# A nanobody against an HNH endonuclease

The target, an HNH endonuclease from Caudoviricetes, presents a chemically mixed surface. Aromatic and aliphatic side chains lie beside carboxylates and exposed stretches of backbone. Covering nonpolar groups releases water favorably, but covering polar ones takes away hydrogen bonds, and a binder has to balance the two within one footprint.

The structures here are computed, and every effect on binding is a prediction drawn from a model's assessment of the interface, not a measurement.

Target sequence: MNLPEHISSKLVYEQRSERVSTPCWVWTGCTTDNGYAISSVGGEQLVHRGVYRLLVGEITEETLDHLCLIKTCVNPEHMDPCSYQENKRRGMALRETCRFGHELDGVRKRPNGATSRYCKQCQARFQREARVRKKAAA

Starting nanobody: QVQLQESGGGLVQPGGSLRLSCAASGFTVNGAIMSWVRQAPGEGREWVSSITPPRGRTYYADSVKGRFTIARDNVKNTLYLLMDSLKSDDTAVYYCARLDLELFGFSWGQGTQVTVSS

The predicted pose of the binder on its target:
Amino acid sequence: MNLPEHISSKLVYEQRSERVSTPCWVWTGCTTDNGYAISSVGGEQLVHRGVYRLLVGEITEETLDHLCLIKTCVNPEHMDPCSYQENKRRGMALRETCRFGHELDGVRKRPNGATSRYCKQCQARFQREARVRKKAAA
Amino acid sequence: QVQLQESGGGLVQPGGSLRLSCAASGFTVNGAIMSWVRQAPGEGREWVSSITPPRGRTYYADSVKGRFTIARDNVKNTLYLLMDSLKSDDTAVYYCARLDLELFGFSWGQGTQVTVSS
């Protein structure tokens, strides 16, 4: 089964991510305000969803997560059906900087076995400030 | 070079079982969408089953659901179709299929014949 011409003619094959083992299928047509490929295909308006339905099967989860992190990619090998909450959790785990723009260079294990990242610079500052507050209150 | 080689077809009685294999080279089956497609004499190709990365989520056509199992062996880089409770309607050439970059769709190999006959 091949994609319709109005879709395939707007795809470019590019290796854009080390997170996946195959190149992205990069959409060159219209996008939503949030950067996703948009064109009617496979009973969907979002191209990555329509391509998934045509080449793979029905989408039984709430979302398709882009494993490659390239919003314009529609390669179904880079899509992972998952719940909205899991997709949001993955997106937050991939943040590269803290709210002050510093690198998230620390790692800690949480009680549930998951890991989280933190900014060592900010944690050191907060710990210093907490020590000063504690000393002043004493 | 991507290559797909199907095997394991043959003649089987109704109610019997077969295991089809597809040896892959030039790519890793664990990272690809792999499918089985079949074609009965005088008919078009019919999608049978798919398995997807990364977690191995599986999909089946209604006509085979509950009787066929798609699986992969990442060490041998091989795709399988385990067929149980075979019926005469399952007689077809079975193809292993993989995404083709130039087609933005699936392509397949030479196929293996499955014949279900009493």

Residues are numbered sequentially along each chain, without an antibody numbering scheme. All mutations are in the binder. Each mutant is made from, and compared with, the best design so far, called the parent.

## CDR1 and its neighboring loops

The first mutant is I33E/F104A. In CDR1, I33 rests against target P76 and E77 and forms a backbone hydrogen bond to E77. In CDR3, F104 lies among target L3, S8, L11 and W25, its backbone hydrogen-bonded to that of L3. The mutant scores far below the parent and has no reliable modelled pose. A carboxylate beside E77 and the loss of a large ring could each be costly, but their effects cannot be separated here.

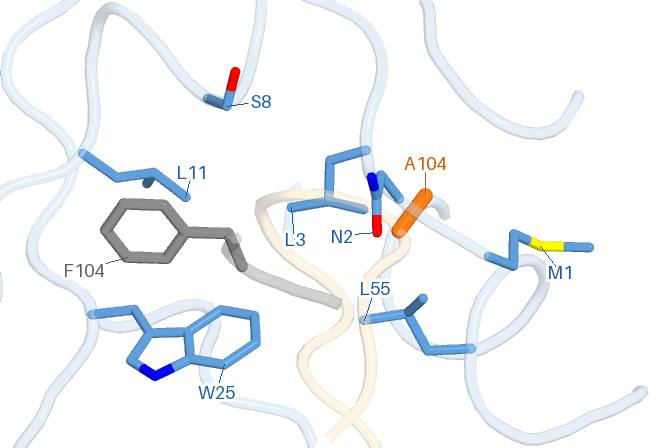
F104A is overlaid on the parent's pose near target L3, L11 and W25, with the old side chain gray, the new one orange and target residues blue. In every panel, a dashed line is a polar contact in that particular model; the discussion ignores those that don't recur across predictions.

I33N/R55K changes the same contact with target P76 and E77, along with a CDR2 arginine. Binder R55 forms a salt bridge with target D80, hydrogen-bonds to the backbone of P81 and sits near the like charge of R90. The pair is predicted to be very harmful, and its placement is uncertain. Since lysine keeps the charge, the likelier cause is asparagine, whose polar amide has a different shape from isoleucine.

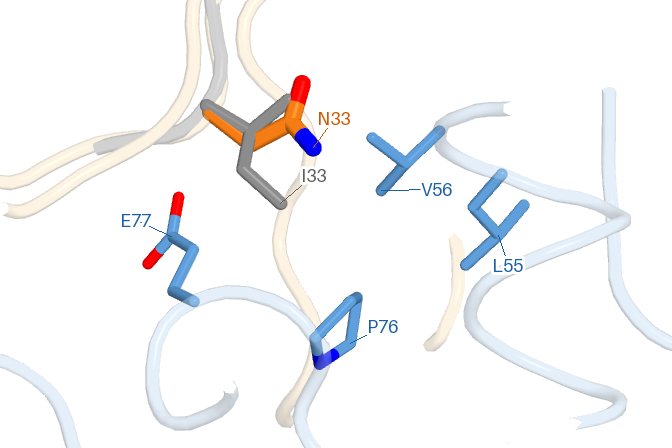
I33N is superimposed on the parent's pose beside target V56, P76 and E77.

## CDR3 at the target's N-terminus

F106H replaces a ring that leans on target L55, at a position whose backbone pairs with that of target M1. The mutant ranks lower than the parent. Its contacts cannot be assigned with confidence, but the smaller, more polar imidazole probably covers the leucine less well.

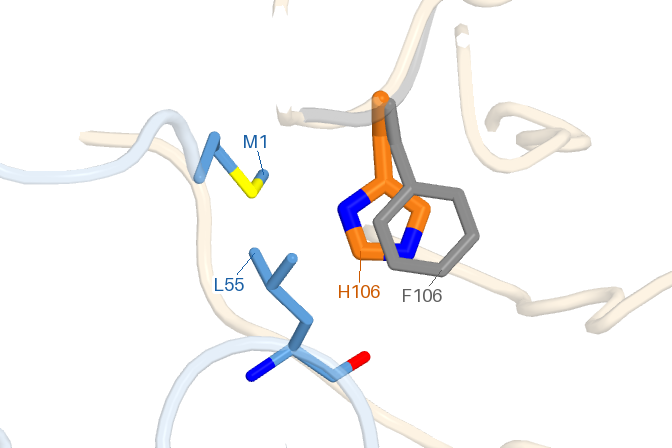
F106H is shown with target M1 and L55.

Next door, G105P alters a glycine that only grazes target M1, N2 and L55. It underperforms in silico, with no dependable pose. Glycine allows backbone angles that proline cannot adopt, so the cost may lie in the shape of the loop.

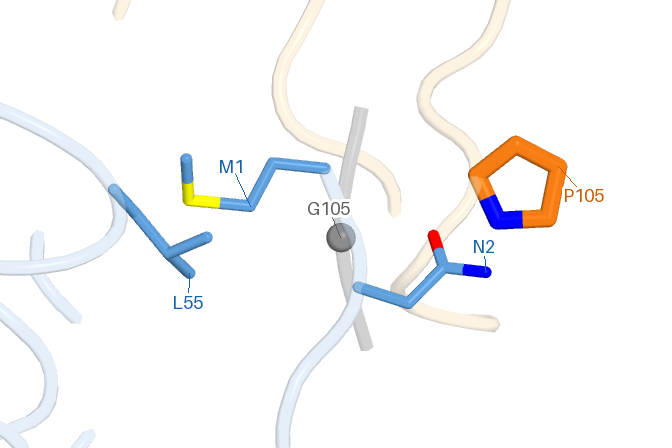
G105P is laid onto the parent's pose near target M1, N2 and L55.

## CDR2 and CDR1 on the adjoining surface

Y59M removes a CDR2 tyrosine that hydrogen-bonds to target Y52 and lies across Y52, V56 and G57. The mutation is predicted to be harmful and leaves the binding geometry unsettled. Methionine offers neither a flat ring nor a hydroxyl, and either loss could matter.

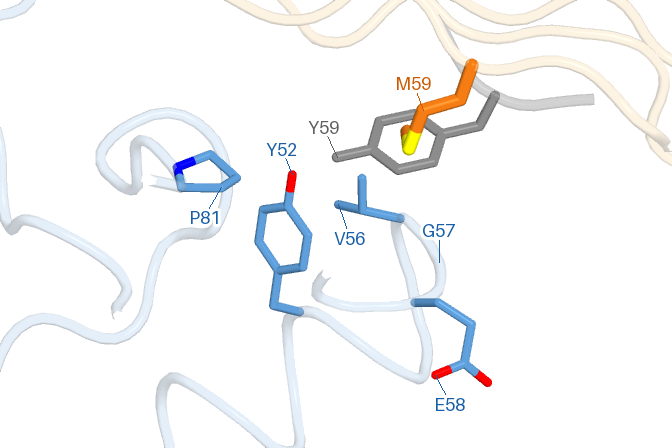
Y59M appears beside target Y52, V56 and G57.

I33R puts a long cation in place of the isoleucine touching target P76 and E77. It scores far below the parent, and no trustworthy pose emerges. An opposite charge near E77 is evidently insufficient, perhaps because the position has room only for a compact side chain.

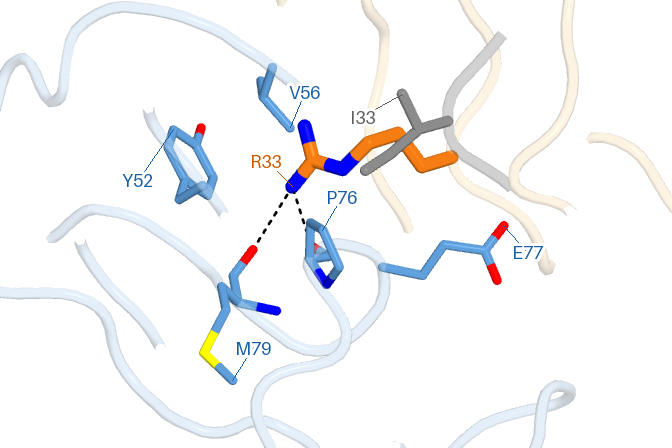
I33R is shown among target Y52, V56, P76 and E77.

R55G deletes the side chain that pairs with target D80 and reaches the backbone of P81. The mutation is predicted to be harmless but brings no gain, so the parent stays. Glycine makes no persistent contact with the target. The salt bridge may be worth little overall, its attraction offset by desolvation and by repulsion from target R90.

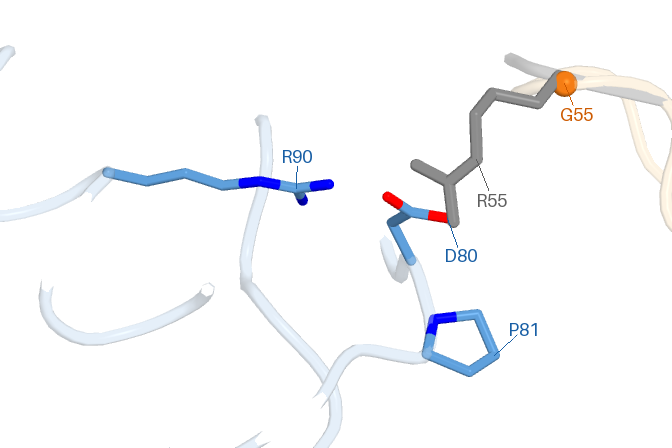
R55G is drawn with target D80, P81 and R90.

## Around target L55 and W25

G31S/F106Y combines two loops. Binder G31 brushes target S21 and E77, while F106 contacts target L55 and the backbone of M1. The mutant outperforms the parent in silico, and both mutations are carried forward.

Y106 still rests on target L55 and now hydrogen-bonds to its backbone, although the bond to M1 is gone. S31 only skims target E77. Elsewhere, binder I33 gains contact with target V56, and binder L101 gains contact with target T22 and a backbone hydrogen bond to W25. Binder P53 and F104 lose their packing against target E77 and S8, respectively. The tyrosine hydroxyl is a plausible source of the gain, but neither mutation is tested alone.

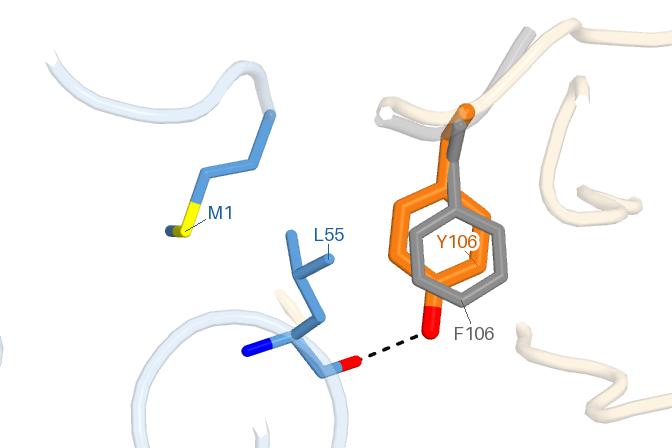
F106Y is shown against target M1 and L55.

Y106N exchanges that tyrosine, with its packing and hydrogen bond at target L55, for a small amide. It ranks far lower than the new parent and cannot be placed reliably. Taken with the histidine result, this suggests that hydrogen-bonding ability is no substitute for a large, mostly nonpolar ring.

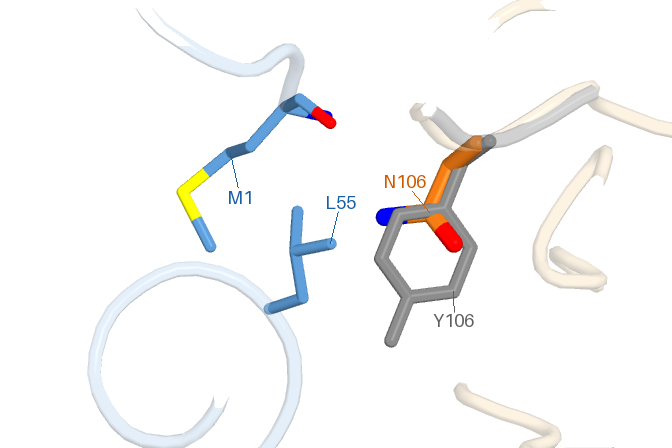
Y106N appears with target M1 and L55.

F104N acts on a phenylalanine that, in this parent, nestles against target L11, Y13 and W25. The mutation is predicted to be very harmful, and the model finds no convincing arrangement. A short amide would probably leave this hydrophobic patch poorly covered.

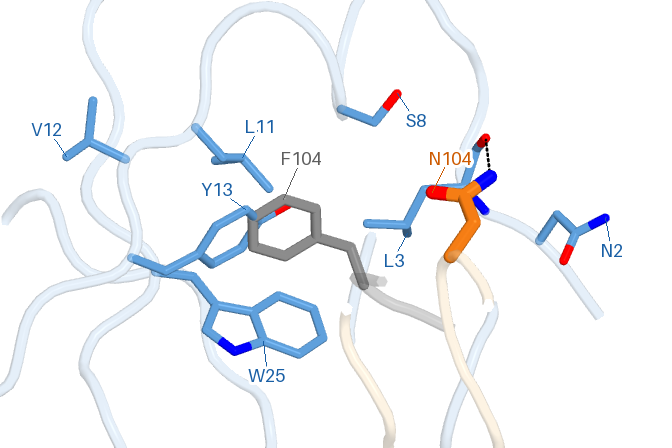
F104N is drawn near target L11, Y13 and W25.

## The D80 edge and the W25 patch

R55K, now alone, changes the cation facing target D80, P81 and R90. It scores about level with the parent and is not kept. Lysine retains the salt bridge and the proximity to R90, but drops the hydrogen bond to P81. Binder L101 gains contact with target P23 and loses its backbone bond to W25. This tolerance, though seen in a different parent, points to I33N as the liability in I33N/R55K.

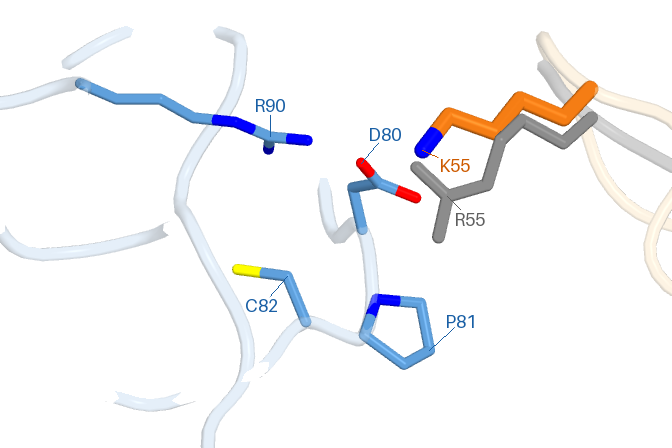
R55K is shown beside target D80, P81 and R90.

F104R swaps the ring on target L11, Y13 and W25 for another large side chain. It underperforms badly in silico, leaving no credible pose. Size alone seems inadequate, since burying a guanidinium group among nonpolar residues carries a steep desolvation cost.

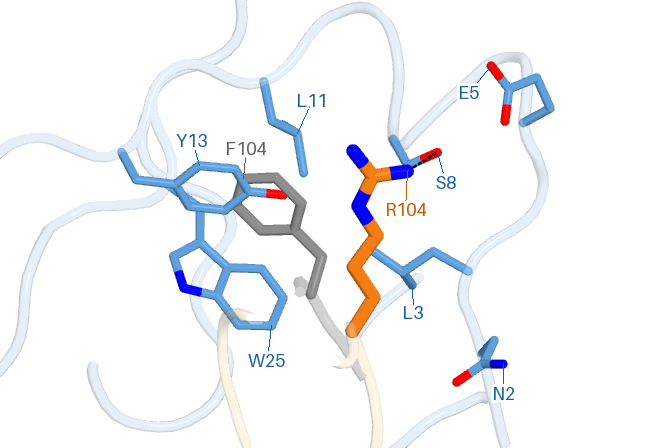
F104R appears among target L3, L11, Y13 and W25.

L101M/G105L changes CDR3 on either side of F104. Binder L101 touches target T22 and W25 and makes a backbone hydrogen bond to W25, while G105 lies at the fringe of target M1, N2 and W25. The mutant scores far below the parent, and its contacts are uncertain. Leucine at 105 may, like proline, disturb a loop that depends on glycine, though the methionine could also contribute.

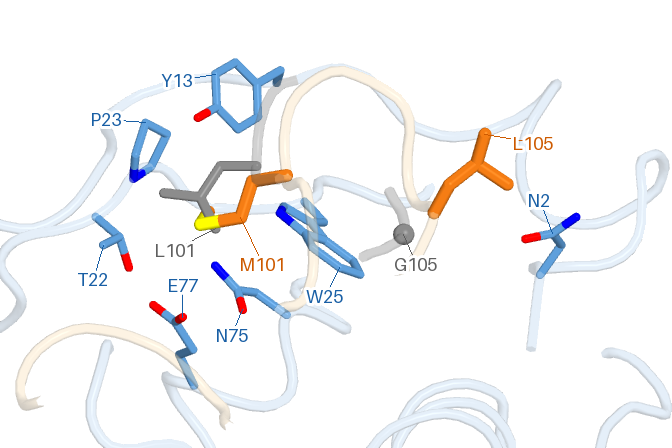
L101M/G105L is shown with target Y13, T22, P23 and W25.

T52I/R55L makes CDR2 more hydrophobic. Binder T52 has only glancing contact with target Y52 and V56, and R55 engages target D80 and P81. The pair ranks about the same as the parent, which is retained. The isoleucine settles against target V56, while the leucine finds no lasting partner.

Nearby, binder R57 switches its salt bridge from target E61 to D80, and binder S50 gains a hydrogen bond to the backbone of target V56. Binder I33 loses contact with V56, and L101 takes over from L99 in packing against target E77. These gains and losses may simply cancel.

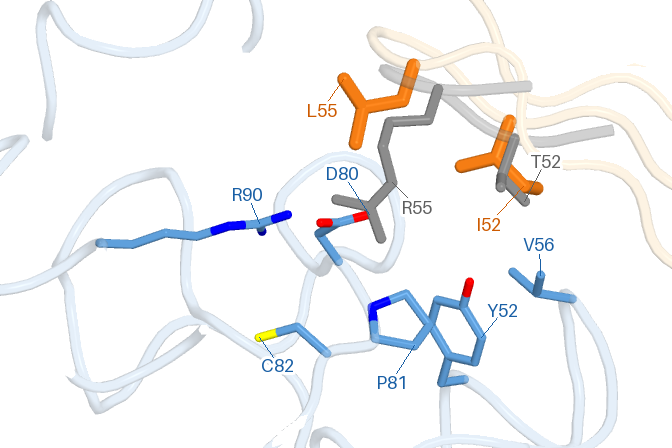
T52I/R55L is drawn with target Y52, V56, D80 and R90.

## The loops facing target E77 and Y13

A32S adds a hydroxyl to a CDR1 alanine that scarcely reaches target E77. The mutant ranks far higher and becomes the parent. Serine's own contact remains marginal and does not explain so large a gain. Binder S50 now hydrogen-bonds to the backbone of target V56, and binder L101 meets target E77, which hints at a change in how the loops sit. Both contacts also appear in T52I/R55L without a net benefit, however, so the cause remains open.

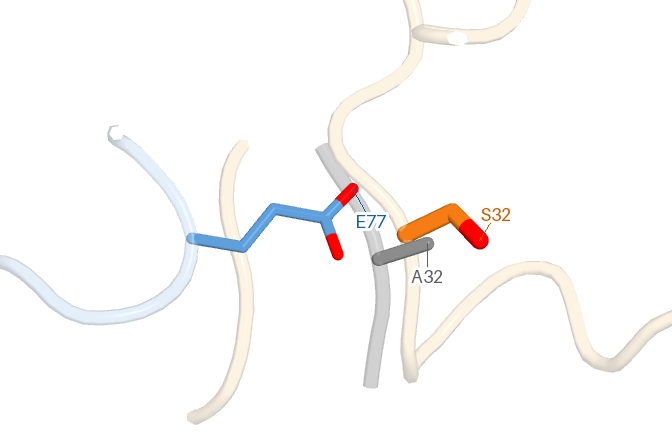
A32S is shown next to target E77.

E102Y replaces a CDR3 glutamate lying against target Y13. It scores below the parent and is set aside. The tyrosine also rests on Y13, but binder L101 loses its contact there. The added ring may displace a useful neighbor without adding enough in return.

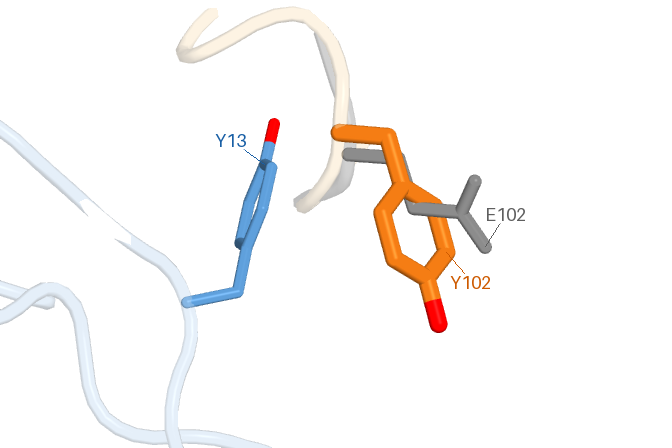
E102Y appears beside target Y13.

I33T shortens the isoleucine that contacts target V56, P76 and E77 and makes a backbone hydrogen bond to E77. The mutation is predicted to be helpful and is kept. Threonine preserves the backbone bond and the packing on E77, and adds a side-chain hydrogen bond to it. Packing against V56 and P76 is given up, and binder L99 also loses target P76. Unlike glutamate, asparagine and arginine, threonine shares isoleucine's β-branching, which may let it fit while offering the carboxylate a donor.

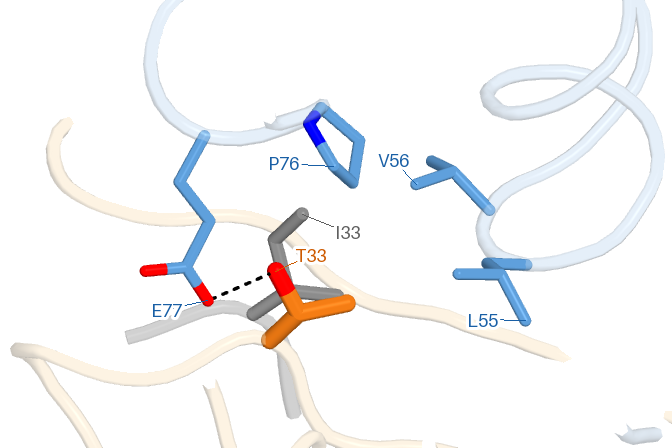
I33T is drawn with target V56, P76 and E77.

## The interface as a whole

The best design carries G31S/A32S/I33T/F106Y and ranks far higher than the starting nanobody.

Final sequence: QVQLQESGGGLVQPGGSLRLSCAASGFTVNSSTMSWVRQAPGEGREWVSSITPPRGRTYYADSVKGRFTIARDNVKNTLYLLMDSLKSDDTAVYYCARLDLELFGYSWGQGTQVTVSS

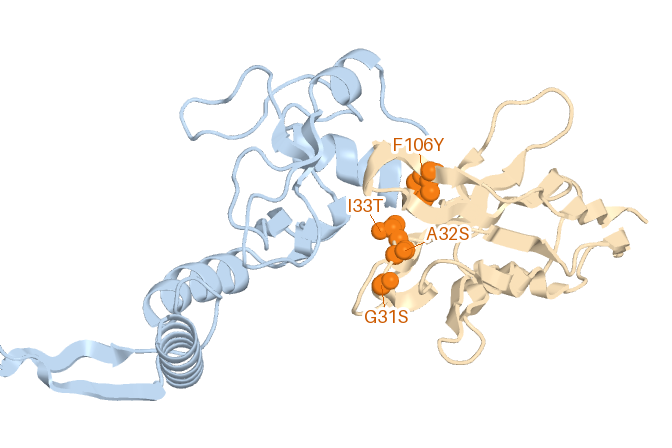
The final complex is shown with the target pale blue, the binder pale orange and the side chains that differ from the start as orange spheres.

In CDR3, the predictions favor aromatic rings on either side of a glycine. Phenylalanine at 104 covers target L11, Y13 and W25, supported by binder L99 and L101. Tyrosine at 106 meets both the side chain and the backbone of target L55. Smaller polar residues at either ring position, arginine at 104, proline at 105 and tyrosine at 102 are all disfavored, as is the L101M/G105L pair.

In CDR1, they favor serine at 32 and a compact β-branched residue at 33, preferably threonine to hydrogen-bond with target E77. Charged residues and asparagine at 33 occur only in low-ranking mutants. Serine at 31 is compatible, though its own contribution is unknown.

In CDR2, they favor tyrosine over methionine at 59, against target Y52, V56 and G57, while position 55 is permissive despite its salt bridge. Overall, predicted binding is best served by rings over the nonpolar patches and by neutral hydroxyls placed where the target offers a hydrogen-bonding partner.